The binder covered a continuous surface of the target, a bacterial transcriptional regulator of the ArsR family, made of two helical faces and a neighbouring strand-and-loop region. Proteins of this family typically bind DNA through a winged helix-turn-helix fold. The binder was an antibody Fv, with a heavy chain (HC) and a light chain (LC), each numbered sequentially from its first residue.

Target sequence: MNQQVRTISELDRVIHEPGRLIIVTLLYAVERVDFLYLLHETGMNKGTLSSHLSRLEEAGYVEIAKTFRGKVPQTLLRLSPSGRKALERYRRKLKEAL
Starting binder: VH: QVQLVQSGAEVKKPGSSVKVSCKASGGSLSKHLVSWVRQAPGQGLEWMGWIIMALDLANYAQKFQGRVIITADESSNTAYMELNSLKSEDTAVYYCAKLLQDEDPDLGVTTLTGLDIWGQGTMVTVSS VL: DIVLTQTPLSLPVSLGDQASISCRSSQSLLTSFGVNDLHWYLQKPGQSPKLLIYKASKRFSGVPDRFSGSGSGTDFTLKISRVEAEDLGVYFCSQLGFLFAVTFGAGTKLELK

Co-folded model of the target and the binder:
Amino acid sequence: MNQQVRTISELDRVIHEPGRLIIVTLLYAVERVDFLYLLHETGMNKGTLSSHLSRLEEAGYVEIAKTFRGKVPQTLLRLSPSGRKALERYRRKLKEAL
Amino acid sequence: QVQLVQSGAEVKKPGSSVKVSCKASGGSLSKHLVSWVRQAPGQGLEWMGWIIMALDLANYAQKFQGRVIITADESSNTAYMELNSLKSEDTAVYYCAKLLQDEDPDLGVTTLTGLDIWGQGTMVTVSS
Amino acid sequence: DIVLTQTPLSLPVSLGDQASISCRSSQSLLTSFGVNDLHWYLQKPGQSPKLLIYKASKRFSGVPDRFSGSGSGTDFTLKISRVEAEDLGVYFCSQLGFLFAVTFGAGTKLELK
Repeated sequence: MNQQVRTISELDRVIHEPGRLIIVTLLYAVERVDFLYLLHETGMNKGTLSSHLSRLEEAGYVEIAKTFRGKVPQTLLRLSPSGRKALERYRRKLKEAL
Repeated sequence: QVQLVQSGAEVKKPGSSVKVSCKASGGSLSKHLVSWVRQAPGQGLEWMGWIIMALDLANYAQKFQGRVIITADESSNTAYMELNSLKSEDTAVYYCAKLLQDEDPDLGVTTLTGLDIWGQGTMVTVSS
Repeated sequence: DIVLTQTPLSLPVSLGDQASISCRSSQSLLTSFGVNDLHWYLQKPGQSPKLLIYKASKRFSGVPDRFSGSGSGTDFTLKISRVEAEDLGVYFCSQLGFLFAVTFGAGTKLELK
């Protein structure tokens, strides 16, 4: 009981949010995607997705590159090395709590 | 030159369980999606689920949810598929296979595409 | 759920023939970044499936150039310009769905007349 509660309290709070957990898991599986891909795969609205990506970038977990594909703006995303390690740690700690 | 080698054929009774192993050599599977696919005699291919070994994170086809457990041991570079409550219609060859990650420099994205490396298959026979 | 419909289910040929196999998707497989999420496999008798074509038209490593894939959106075709004995078996199309679930067509058996 106390160890499980302590382990849960130590989970990465940036990753321990349903939307951000989905985002980092998808980025772990596919090295580099664009914003439209994530909208489709997560089912989020643009504002919600953009807010989660900003929080992940602020934590250093996601790298964002803004570019163009022809005349159309494109936002490219990938999991940083620290984001990759943070997700791996999160998964280990979550397994310990269960 | 990754190769996937699966455990040997099994004969099971209805209501029992089977656990098939898939060991990789010549490279790590830890960061790849490893899928499990089965094929009943004379039938097509049926996807069962996948695992990301490094995350110990699995996802299952709805048909198998609650009966299949996909796990991995990263230290031995081995994935496992356990199917519970076996029925005669579970008689099939069970394959593990790796998804291909393909970089597209013109599009600036990486895509998951087809299953590029397959195990040799494991025949599981469920006899009533 | 996406359904892949292959036609024909059986394709009898003579060696040296051209062969053409169709895969039709219930929904467009063209991604937002211009890639068709459609892949082709050959399963020879007694063997595991092998990847032939990915992204509708790209030949996988070691696949002979007599194999070609074409199509976009919902309609895709695999062609064999000159069938050889080693090409006999069952051909499957596939795609990746939500959360990387794999969908397969029912298969097309390429067999001798």

Three target regions formed the binding site. The first was a helical stretch from Leu21 to Thr42, broken by a loop at Val30 and Glu31. The second was a set of strands contributing Arg32 to Asp34, Thr67 to Arg69, Gln74 and Leu76. The third was a later helix displaying Arg84, Leu87, Glu88, Arg91 and Lys95. In the starting model, HC CDR2 lay against Tyr28 and the later helix, HC CDR3 ran along the loop and strands, and the light chain covered Leu26 and Leu36 to Glu41. All structures and outcomes reported here were computed; no assay was run, and whether any variant binds is unknown. Each variant was compared with the reference, meaning the best design up to that point.

### HC L55W and HC D56G

The variant carrying HC L55W and HC D56G was predicted to engage the target far less strongly than the reference, which was retained. Both residues sit in HC CDR2. In the reference, Leu55 packed on target Tyr28, Leu87, Glu88 and Arg91, and its backbone hydrogen-bonded to Arg91. Asp56 formed a salt bridge with target Lys95. The model did not place the two new residues reliably, so their contacts could not be read. A plausible reason is that Trp was too bulky for the space Leu filled, while Gly removed the charge facing Lys95. The two effects were not separated.

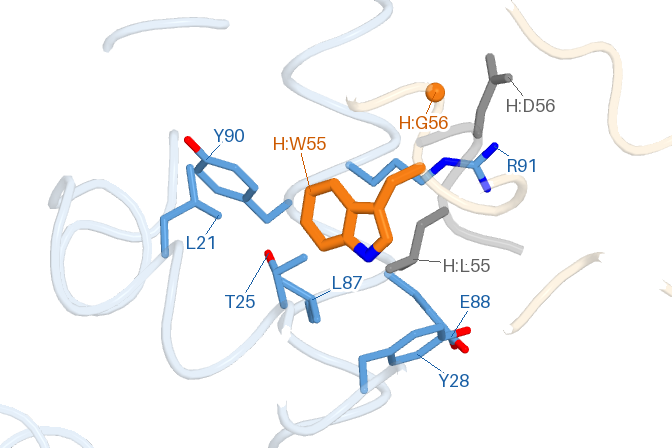
Close-up of HC L55W and HC D56G, with the old side chains in gray, the new ones in orange and target residues Leu21, Thr25, Tyr28, Leu87, Glu88, Tyr90 and Arg91 in blue. Throughout, dashed lines are the polar contacts of just the one model drawn; the text follows the consensus of the predictions, so the two can differ.

### HC L57M and LC F33Y

The substitution set HC L57M and LC F33Y was predicted to outperform the reference, and it became the new reference. In HC CDR2, Met57 kept the contacts Leu57 had made with target Thr25 and Arg91. In LC CDR1, Tyr33 still packed on target Tyr37, as Phe33 had, but the backbone hydrogen bond to Arg69 was no longer seen. Both mutations were conservative, exchanging one large, largely nonpolar side chain for another. The contacts did not explain the improvement, and it could not be assigned to either mutation alone.

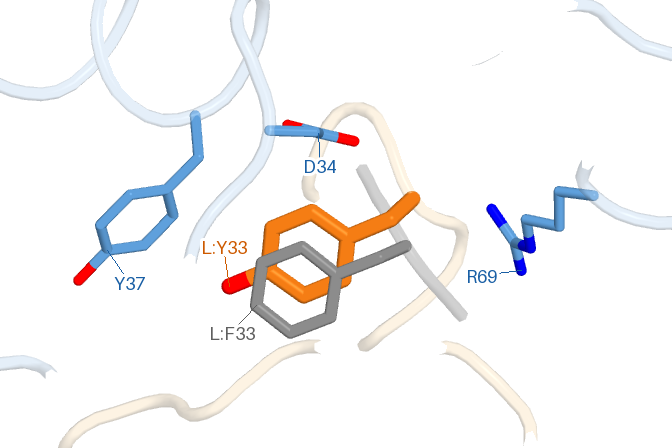
Close-up of LC F33Y, with target residues Asp34, Tyr37 and Arg69.

### HC L107D

In the HC L107D variant, predicted recognition of the target was about equal to that of the reference, which was kept. Leu107, in HC CDR3, had packed on target Arg69. Asp107 instead formed a salt bridge with Arg69 and a hydrogen bond with Gln74, while its backbone hydrogen-bonded to Arg32. HC Asp104 also gained a salt bridge with Arg69. The new polar contacts suited a basic strand, but they brought no predicted net benefit, possibly because the cost of stripping water from the charged groups offset them.

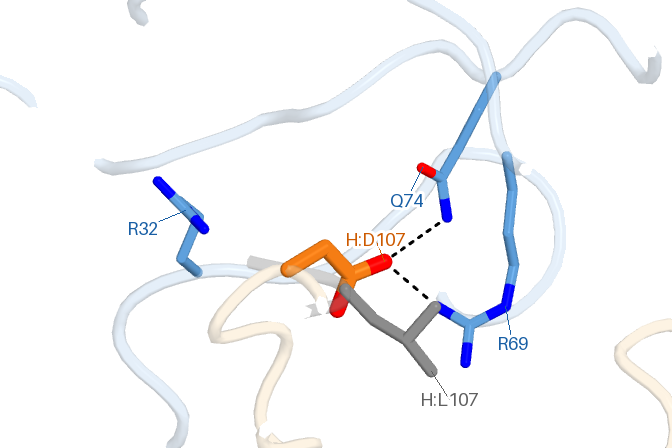
Close-up of HC L107D, with target residues Arg32, Arg69 and Gln74.

### HC L55Q and LC G97H

The variant with HC L55Q and LC G97H was predicted to show a large loss in affinity, and the reference stood. Gln55 still touched target Tyr28, Leu87 and Arg91 and kept its backbone hydrogen bond to Arg91, but lost the packing on Glu88. In LC CDR3, Gly97 had made only slight contact with Glu41, whereas His97 packed on His40 and Glu41 and hydrogen-bonded to the backbone of His40. Neighbouring residues also shifted: HC Ile52 moved from Tyr28 to Thr25, and LC Phe100 lost its contact with Leu26. Placing a polar side chain where Leu had packed may have contributed, but the share due to His97 is unknown.

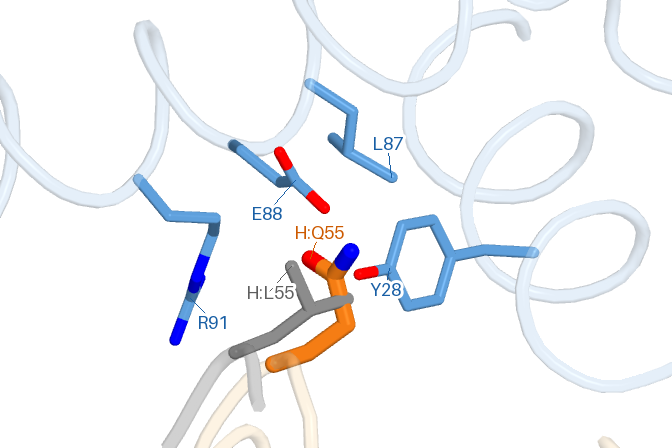
Close-up of HC L55Q, with target residues Tyr28, Leu87, Glu88 and Arg91.

### HC A54S and LC F98Y

For the pair HC A54S and LC F98Y, the reading was probably no real difference in predicted affinity, and the reference was unchanged. Ser54, in HC CDR2, kept Ala54's packing on target Tyr28 and added a hydrogen bond to it. In LC CDR3, Phe98 had packed on Glu41 and Thr42; Tyr98 packed on Thr42 and Gly43, while LC Phe100 took up contact with Glu41. Both changes added a hydroxyl group to a side chain of similar size, which may be why so little changed.

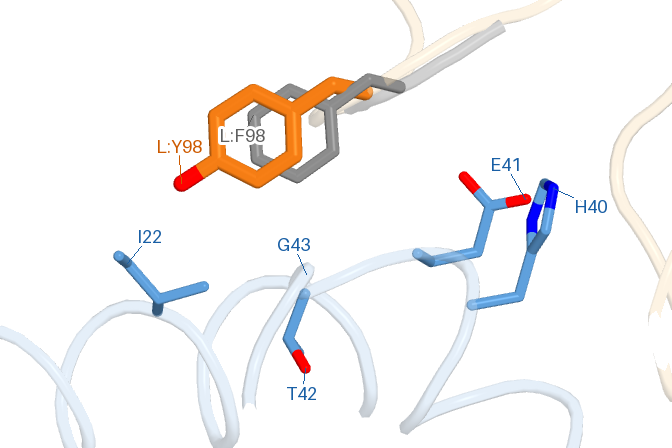
Close-up of LC F98Y, with target residues Ile22, His40, Glu41, Thr42 and Gly43.

### HC K31R and LC F98Y

The variant combining HC K31R with LC F98Y was predicted to engage the target about as strongly as the reference did, so the reference remained. In HC CDR1, Lys31 lay near target Arg84, a pairing of like charges. Arg31 retained that proximity and also packed on Tyr28. Tyr98 in the light chain kept its contact with Thr42 but not the one with Glu41, which LC Phe100 again picked up. Since Arg preserved the positive charge of Lys, the electrostatics at position 31 probably changed little.

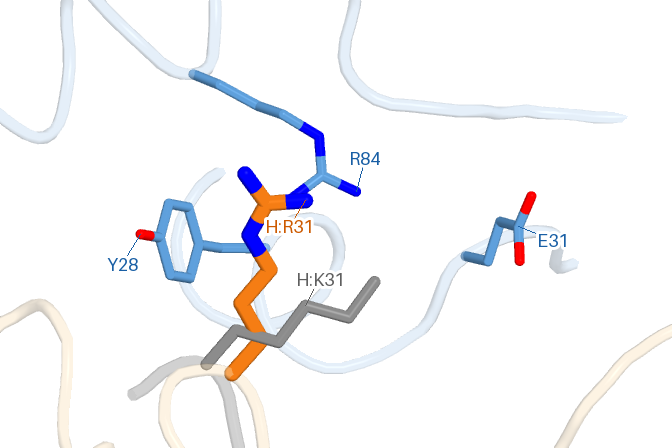
Close-up of HC K31R, with target residues Tyr28, Glu31 and Arg84.

### LC S32I and LC L96D

The substitution set LC S32I and LC L96D was predicted to match the reference approximately, and was not carried forward. Ser32, in LC CDR1, had made only slight contact with target Leu36. Ile32 packed on Leu36, Leu39 and His40, as might be expected of a larger, greasier side chain. Position 96, in LC CDR3, had no steady contact with the target as either Leu or Asp. The contacts did not show why the extra packing by Ile32 brought no predicted gain.

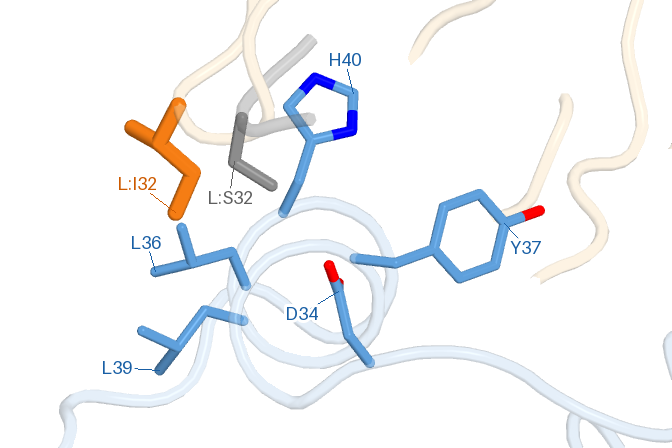
Close-up of LC S32I, with target residues Asp34, Leu36, Tyr37, Leu39 and His40.

### HC M57K

In the HC M57K variant, predicted recognition of the target was plainly poorer than in the reference, which was retained. Met57 had packed on target Thr25 and Arg91. Lys57 lost the contact with Thr25 and made only marginal contact with Arg91. The likely reason is charge: Lys placed a positive group beside the positive Arg91, where Met had offered a neutral, flexible surface.

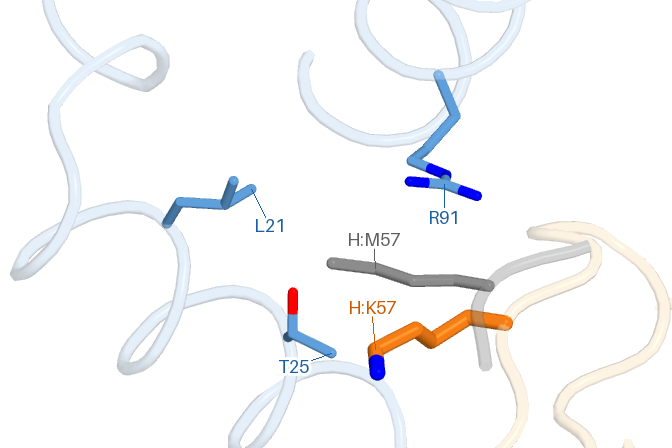
Close-up of HC M57K, with target residues Leu21, Thr25 and Arg91.

### HC V109S

The HC V109S variant, assessed against the target, showed a predicted gain in affinity and became the new reference. Val109, in HC CDR3, had packed on target Val33, a strand residue. Ser109 kept that contact despite being smaller and more polar. The only other recorded change was that LC Phe100 now packed on Glu41. Because this was a single mutation, the predicted gain belongs to it, but the contacts gave no clear reason for it.

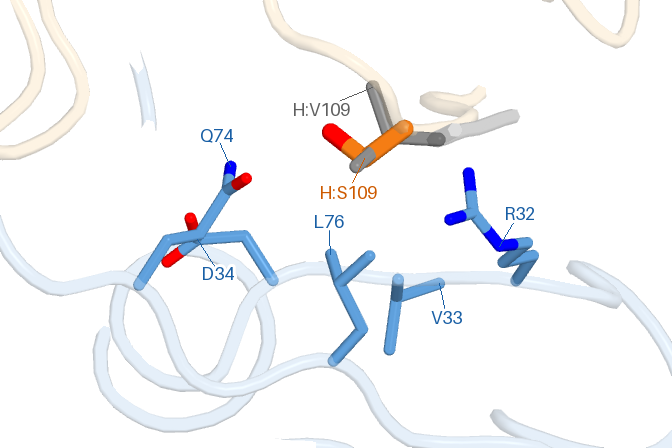
Close-up of HC V109S, with target residues Arg32, Val33, Asp34, Gln74 and Leu76.

### HC L112E

For HC L112E, the reading was probably a large loss in predicted affinity, and the reference was kept. Leu112, near the end of HC CDR3, had packed on target Val30, with a backbone hydrogen bond to Tyr37. Glu112 still packed on Val30, and it packed on Tyr37 and hydrogen-bonded with it. However, it also came close to Glu41, another acid, and LC Phe100 lost its contact with that residue. Replacing a hydrophobic side chain with a negative one near Glu41 probably cost more than the new contacts with Tyr37 returned.

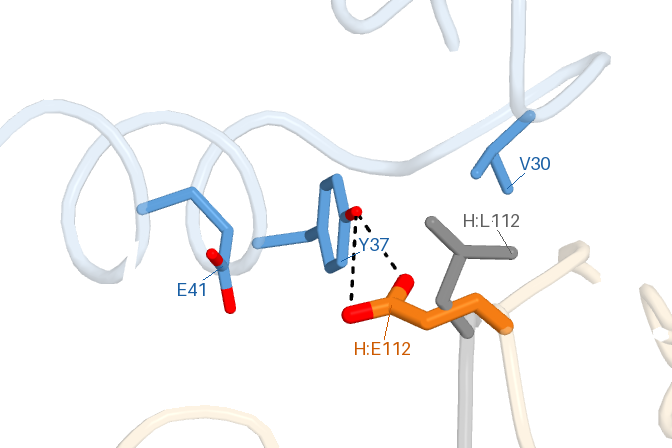
Close-up of HC L112E, with target residues Val30, Tyr37 and Glu41.

### HC K31S

The HC K31S variant was predicted to engage the target about as strongly as the reference did, and the reference stayed in place. In this reference, Lys31 packed on target Tyr28, and Ser31 did the same. With the contact preserved, the shorter, uncharged side chain was apparently sufficient here.

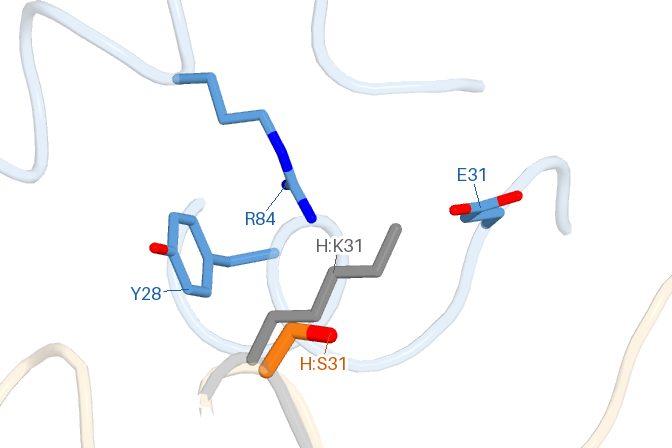
Close-up of HC K31S, with target residues Tyr28, Glu31 and Arg84.

### HC T110W

The HC T110W mutation was predicted to perform about the same as the reference, which did not change. Thr110, in HC CDR3, packed on target Val30 and paired backbone to backbone with Arg32. Trp110 kept the backbone pairing but packed on Glu31 and Arg32 instead of Val30. The retained pairing may explain why so large a change in side-chain size was tolerated.

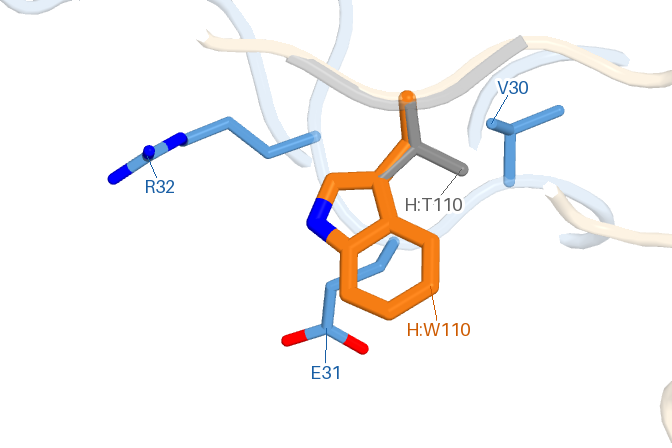
Close-up of HC T110W, with target residues Val30, Glu31 and Arg32.

### LC F98D

In the LC F98D variant, predicted recognition of the target was about equal to that of the reference, which was retained. Phe98 had packed on target Glu41 and Thr42, whereas Asp98 made only slight contact with His40 and Glu41. Losing an aromatic contact and placing an acid near Glu41 might have been expected to hurt. That it did not suggests the side chain at this position contributed little.

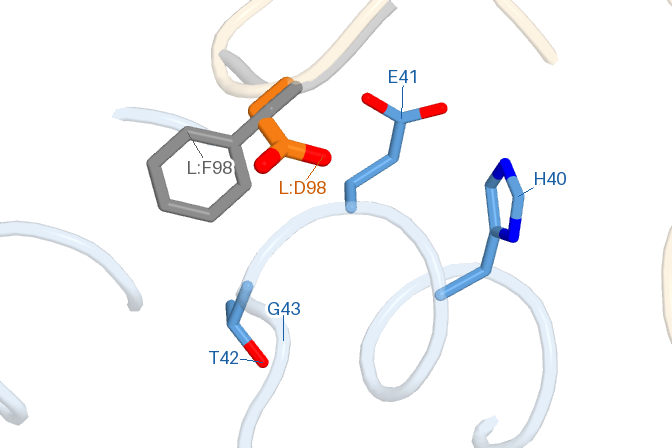
Close-up of LC F98D, with target residues His40, Glu41, Thr42 and Gly43.

### HC Q101N and HC G108N

The variant with HC Q101N and HC G108N showed a predicted gain in affinity and became the new reference. Both positions are in HC CDR3. Asn101 preserved the hydrogen bond Gln101 had made to the backbone of target Ala29. Gly108 had offered only a backbone hydrogen bond to Arg32; Asn108 exchanged it for a hydrogen bond with Gln74. The backbone of LC Tyr33 also gained a hydrogen bond to Arg69. A polar side chain facing the polar Gln74 may have helped, but the two mutations were not tested apart.

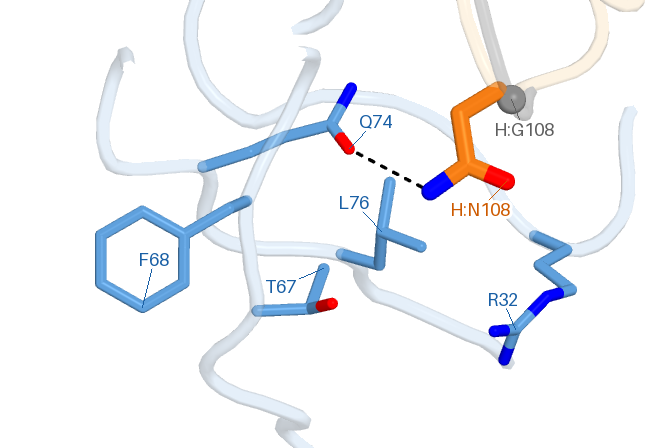
Close-up of HC G108N, with target residues Arg32, Thr67, Phe68, Gln74 and Leu76.

### HC K31S in the updated reference

For HC K31S, now made in the updated reference, the reading was probably no real difference in predicted affinity, and the reference was kept. Here Lys31 formed a salt bridge with target Glu31 while lying against Arg84, which carries a like charge. Ser31 gave up both and packed on Tyr28. The favourable and unfavourable charge contacts may have largely cancelled, so that removing both cost little.

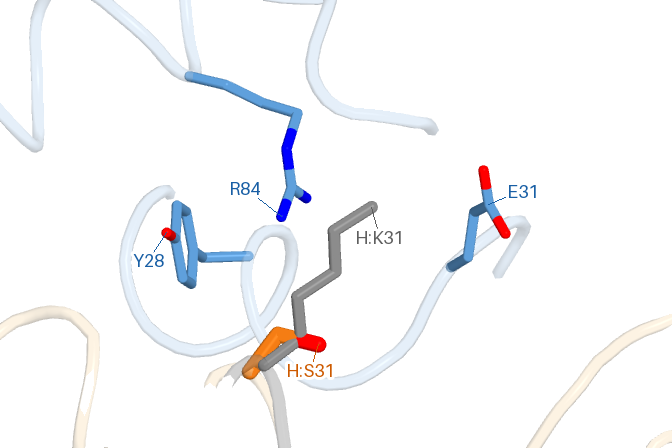
Close-up of HC K31S in the updated reference, with target residues Tyr28, Glu31 and Arg84.

### HC L107T

The HC L107T variant was predicted to engage the target less strongly than the reference did, by a plain margin, and was not carried forward. The backbone of residue 107 hydrogen-bonded to target Gln74 with either side chain. The losses lay elsewhere in the heavy chain: the salt bridge from Lys31 to Glu31, the hydrogen bond from Asn108 to Gln74, and the one from Thr110 to the backbone of Glu31. Thr is smaller than Leu and lacks the charge of Asp, so it may have supported this loop less well than either.

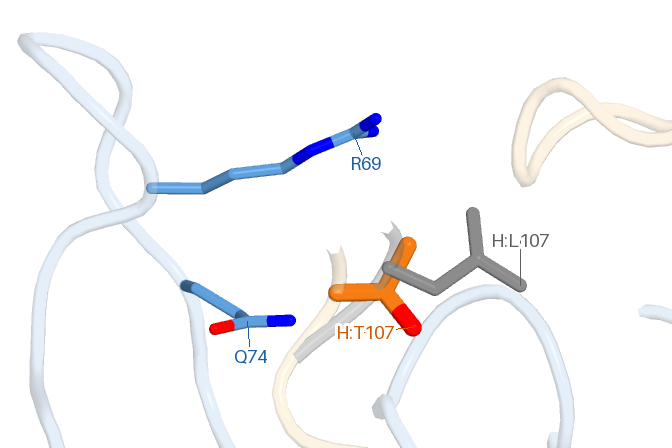
Close-up of HC L107T, with target residues Arg69 and Gln74.

### HC T111S and LC L99F

The substitution set HC T111S and LC L99F was predicted to match the reference approximately, which therefore remained. Ser111, in HC CDR3, kept Thr111's packing on target Tyr37. In LC CDR3, Leu99 had made only slight contact with Ile22 and Glu41. Phe99 packed on Ile22, Thr25 and Leu26 and paired backbone to backbone with Glu41. At the same time, HC Lys31 lost its salt bridge with Glu31, and the backbone of LC Tyr33 lost its hydrogen bond to Arg69. The added aromatic packing may have been offset by these losses.

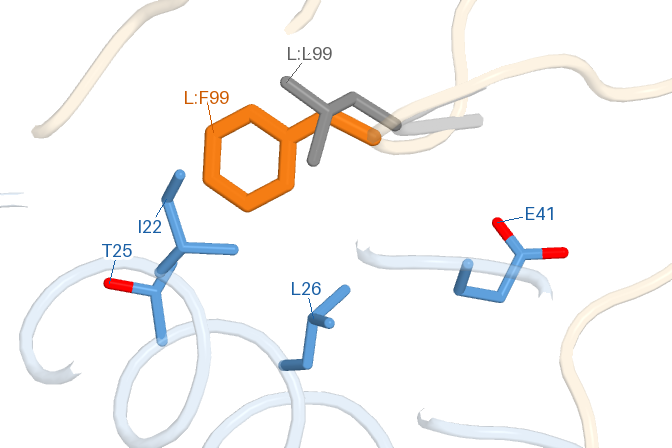
Close-up of LC L99F, with target residues Ile22, Thr25, Leu26 and Glu41.

### HC K31W

In the HC K31W variant, predicted recognition of the target was far poorer than in the reference, which was kept. Lys31 had bridged to target Glu31 and packed on Arg84. Trp31 made only slight contact with Ala29, and the whole binder shifted on the target. The hydrogen bond from HC Thr110 to the backbone of Glu31 was lost, as was the packing of LC Phe98 on Glu41. Trp was probably too bulky for this site, where the smaller Ser and the slimmer Arg had been tolerated.

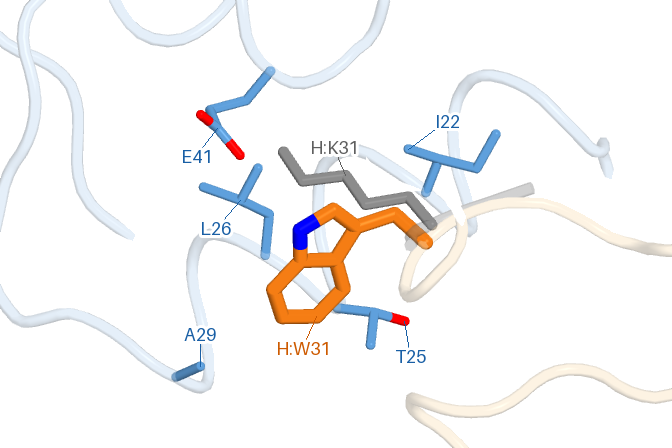
Close-up of HC K31W, with the old binder laid onto the new pose and target residues Ile22, Thr25, Leu26, Ala29 and Glu41.

### Final design

The best design overall was the reference set by HC Q101N and HC G108N. It also carried HC L57M, HC V109S and LC F33Y, and was predicted to be far better than the starting binder. Its modelled interface was held with moderate confidence.

Final binder: VH: QVQLVQSGAEVKKPGSSVKVSCKASGGSLSKHLVSWVRQAPGQGLEWMGWIIMALDMANYAQKFQGRVIITADESSNTAYMELNSLKSEDTAVYYCAKLLNDEDPDLNSTTLTGLDIWGQGTMVTVSS VL: DIVLTQTPLSLPVSLGDQASISCRSSQSLLTSYGVNDLHWYLQKPGQSPKLLIYKASKRFSGVPDRFSGSGSGTDFTLKISRVEAEDLGVYFCSQLGFLFAVTFGAGTKLELK

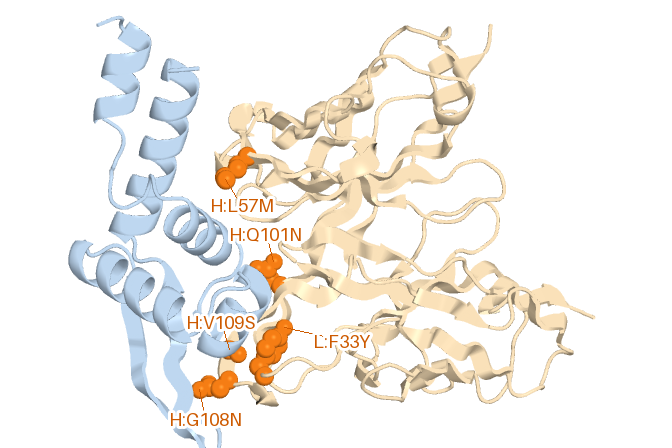
The whole final complex, with the target in pale blue, the binder in pale orange and the side chains that differ from the start shown as orange spheres.

### What this target wants from a binder

The predictions favored a compact hydrophobic side chain at HC 55, against target Tyr28, Leu87, Glu88 and Arg91. Both variants that replaced Leu55 fell far behind, though each carried a second mutation. Beside it, HC 57 favored a neutral, flexible side chain: Met was part of an improved pair, and Lys, next to Arg91, was worse. Asp56 faced Lys95 suitably in the models, but was never tested alone.

Along HC CDR3, the predictions favored Ser at 109 against Val33, and Leu at 112 near Val30, where Glu was strongly disfavored. Asn at 108, facing Gln74, and Asn at 101, reaching the backbone of Ala29, improved the design as a pair, so their separate value remains open. Position 107 accepted Leu or Asp but not Thr. Position 110 tolerated Trp while its backbone pairing with Arg32 persisted.

Other positions were more permissive. HC 31 accepted Lys, Ser and, in a paired variant, Arg, but not Trp. LC 98 accepted Phe, Asp and, in paired variants, Tyr. LC Tyr33, against Leu36, Tyr37 and His40, arrived in an improved pair and remains a reasonable choice rather than a proven one.

Overall, the predictions favored keeping the hydrophobic contacts at HC 55 and 112, matching polar groups along the strands, and avoiding three things: positive charge beside Arg91, an acid at HC 112 near Glu41, and excess bulk at HC 31. More contacts did not reliably mean a better predicted binder.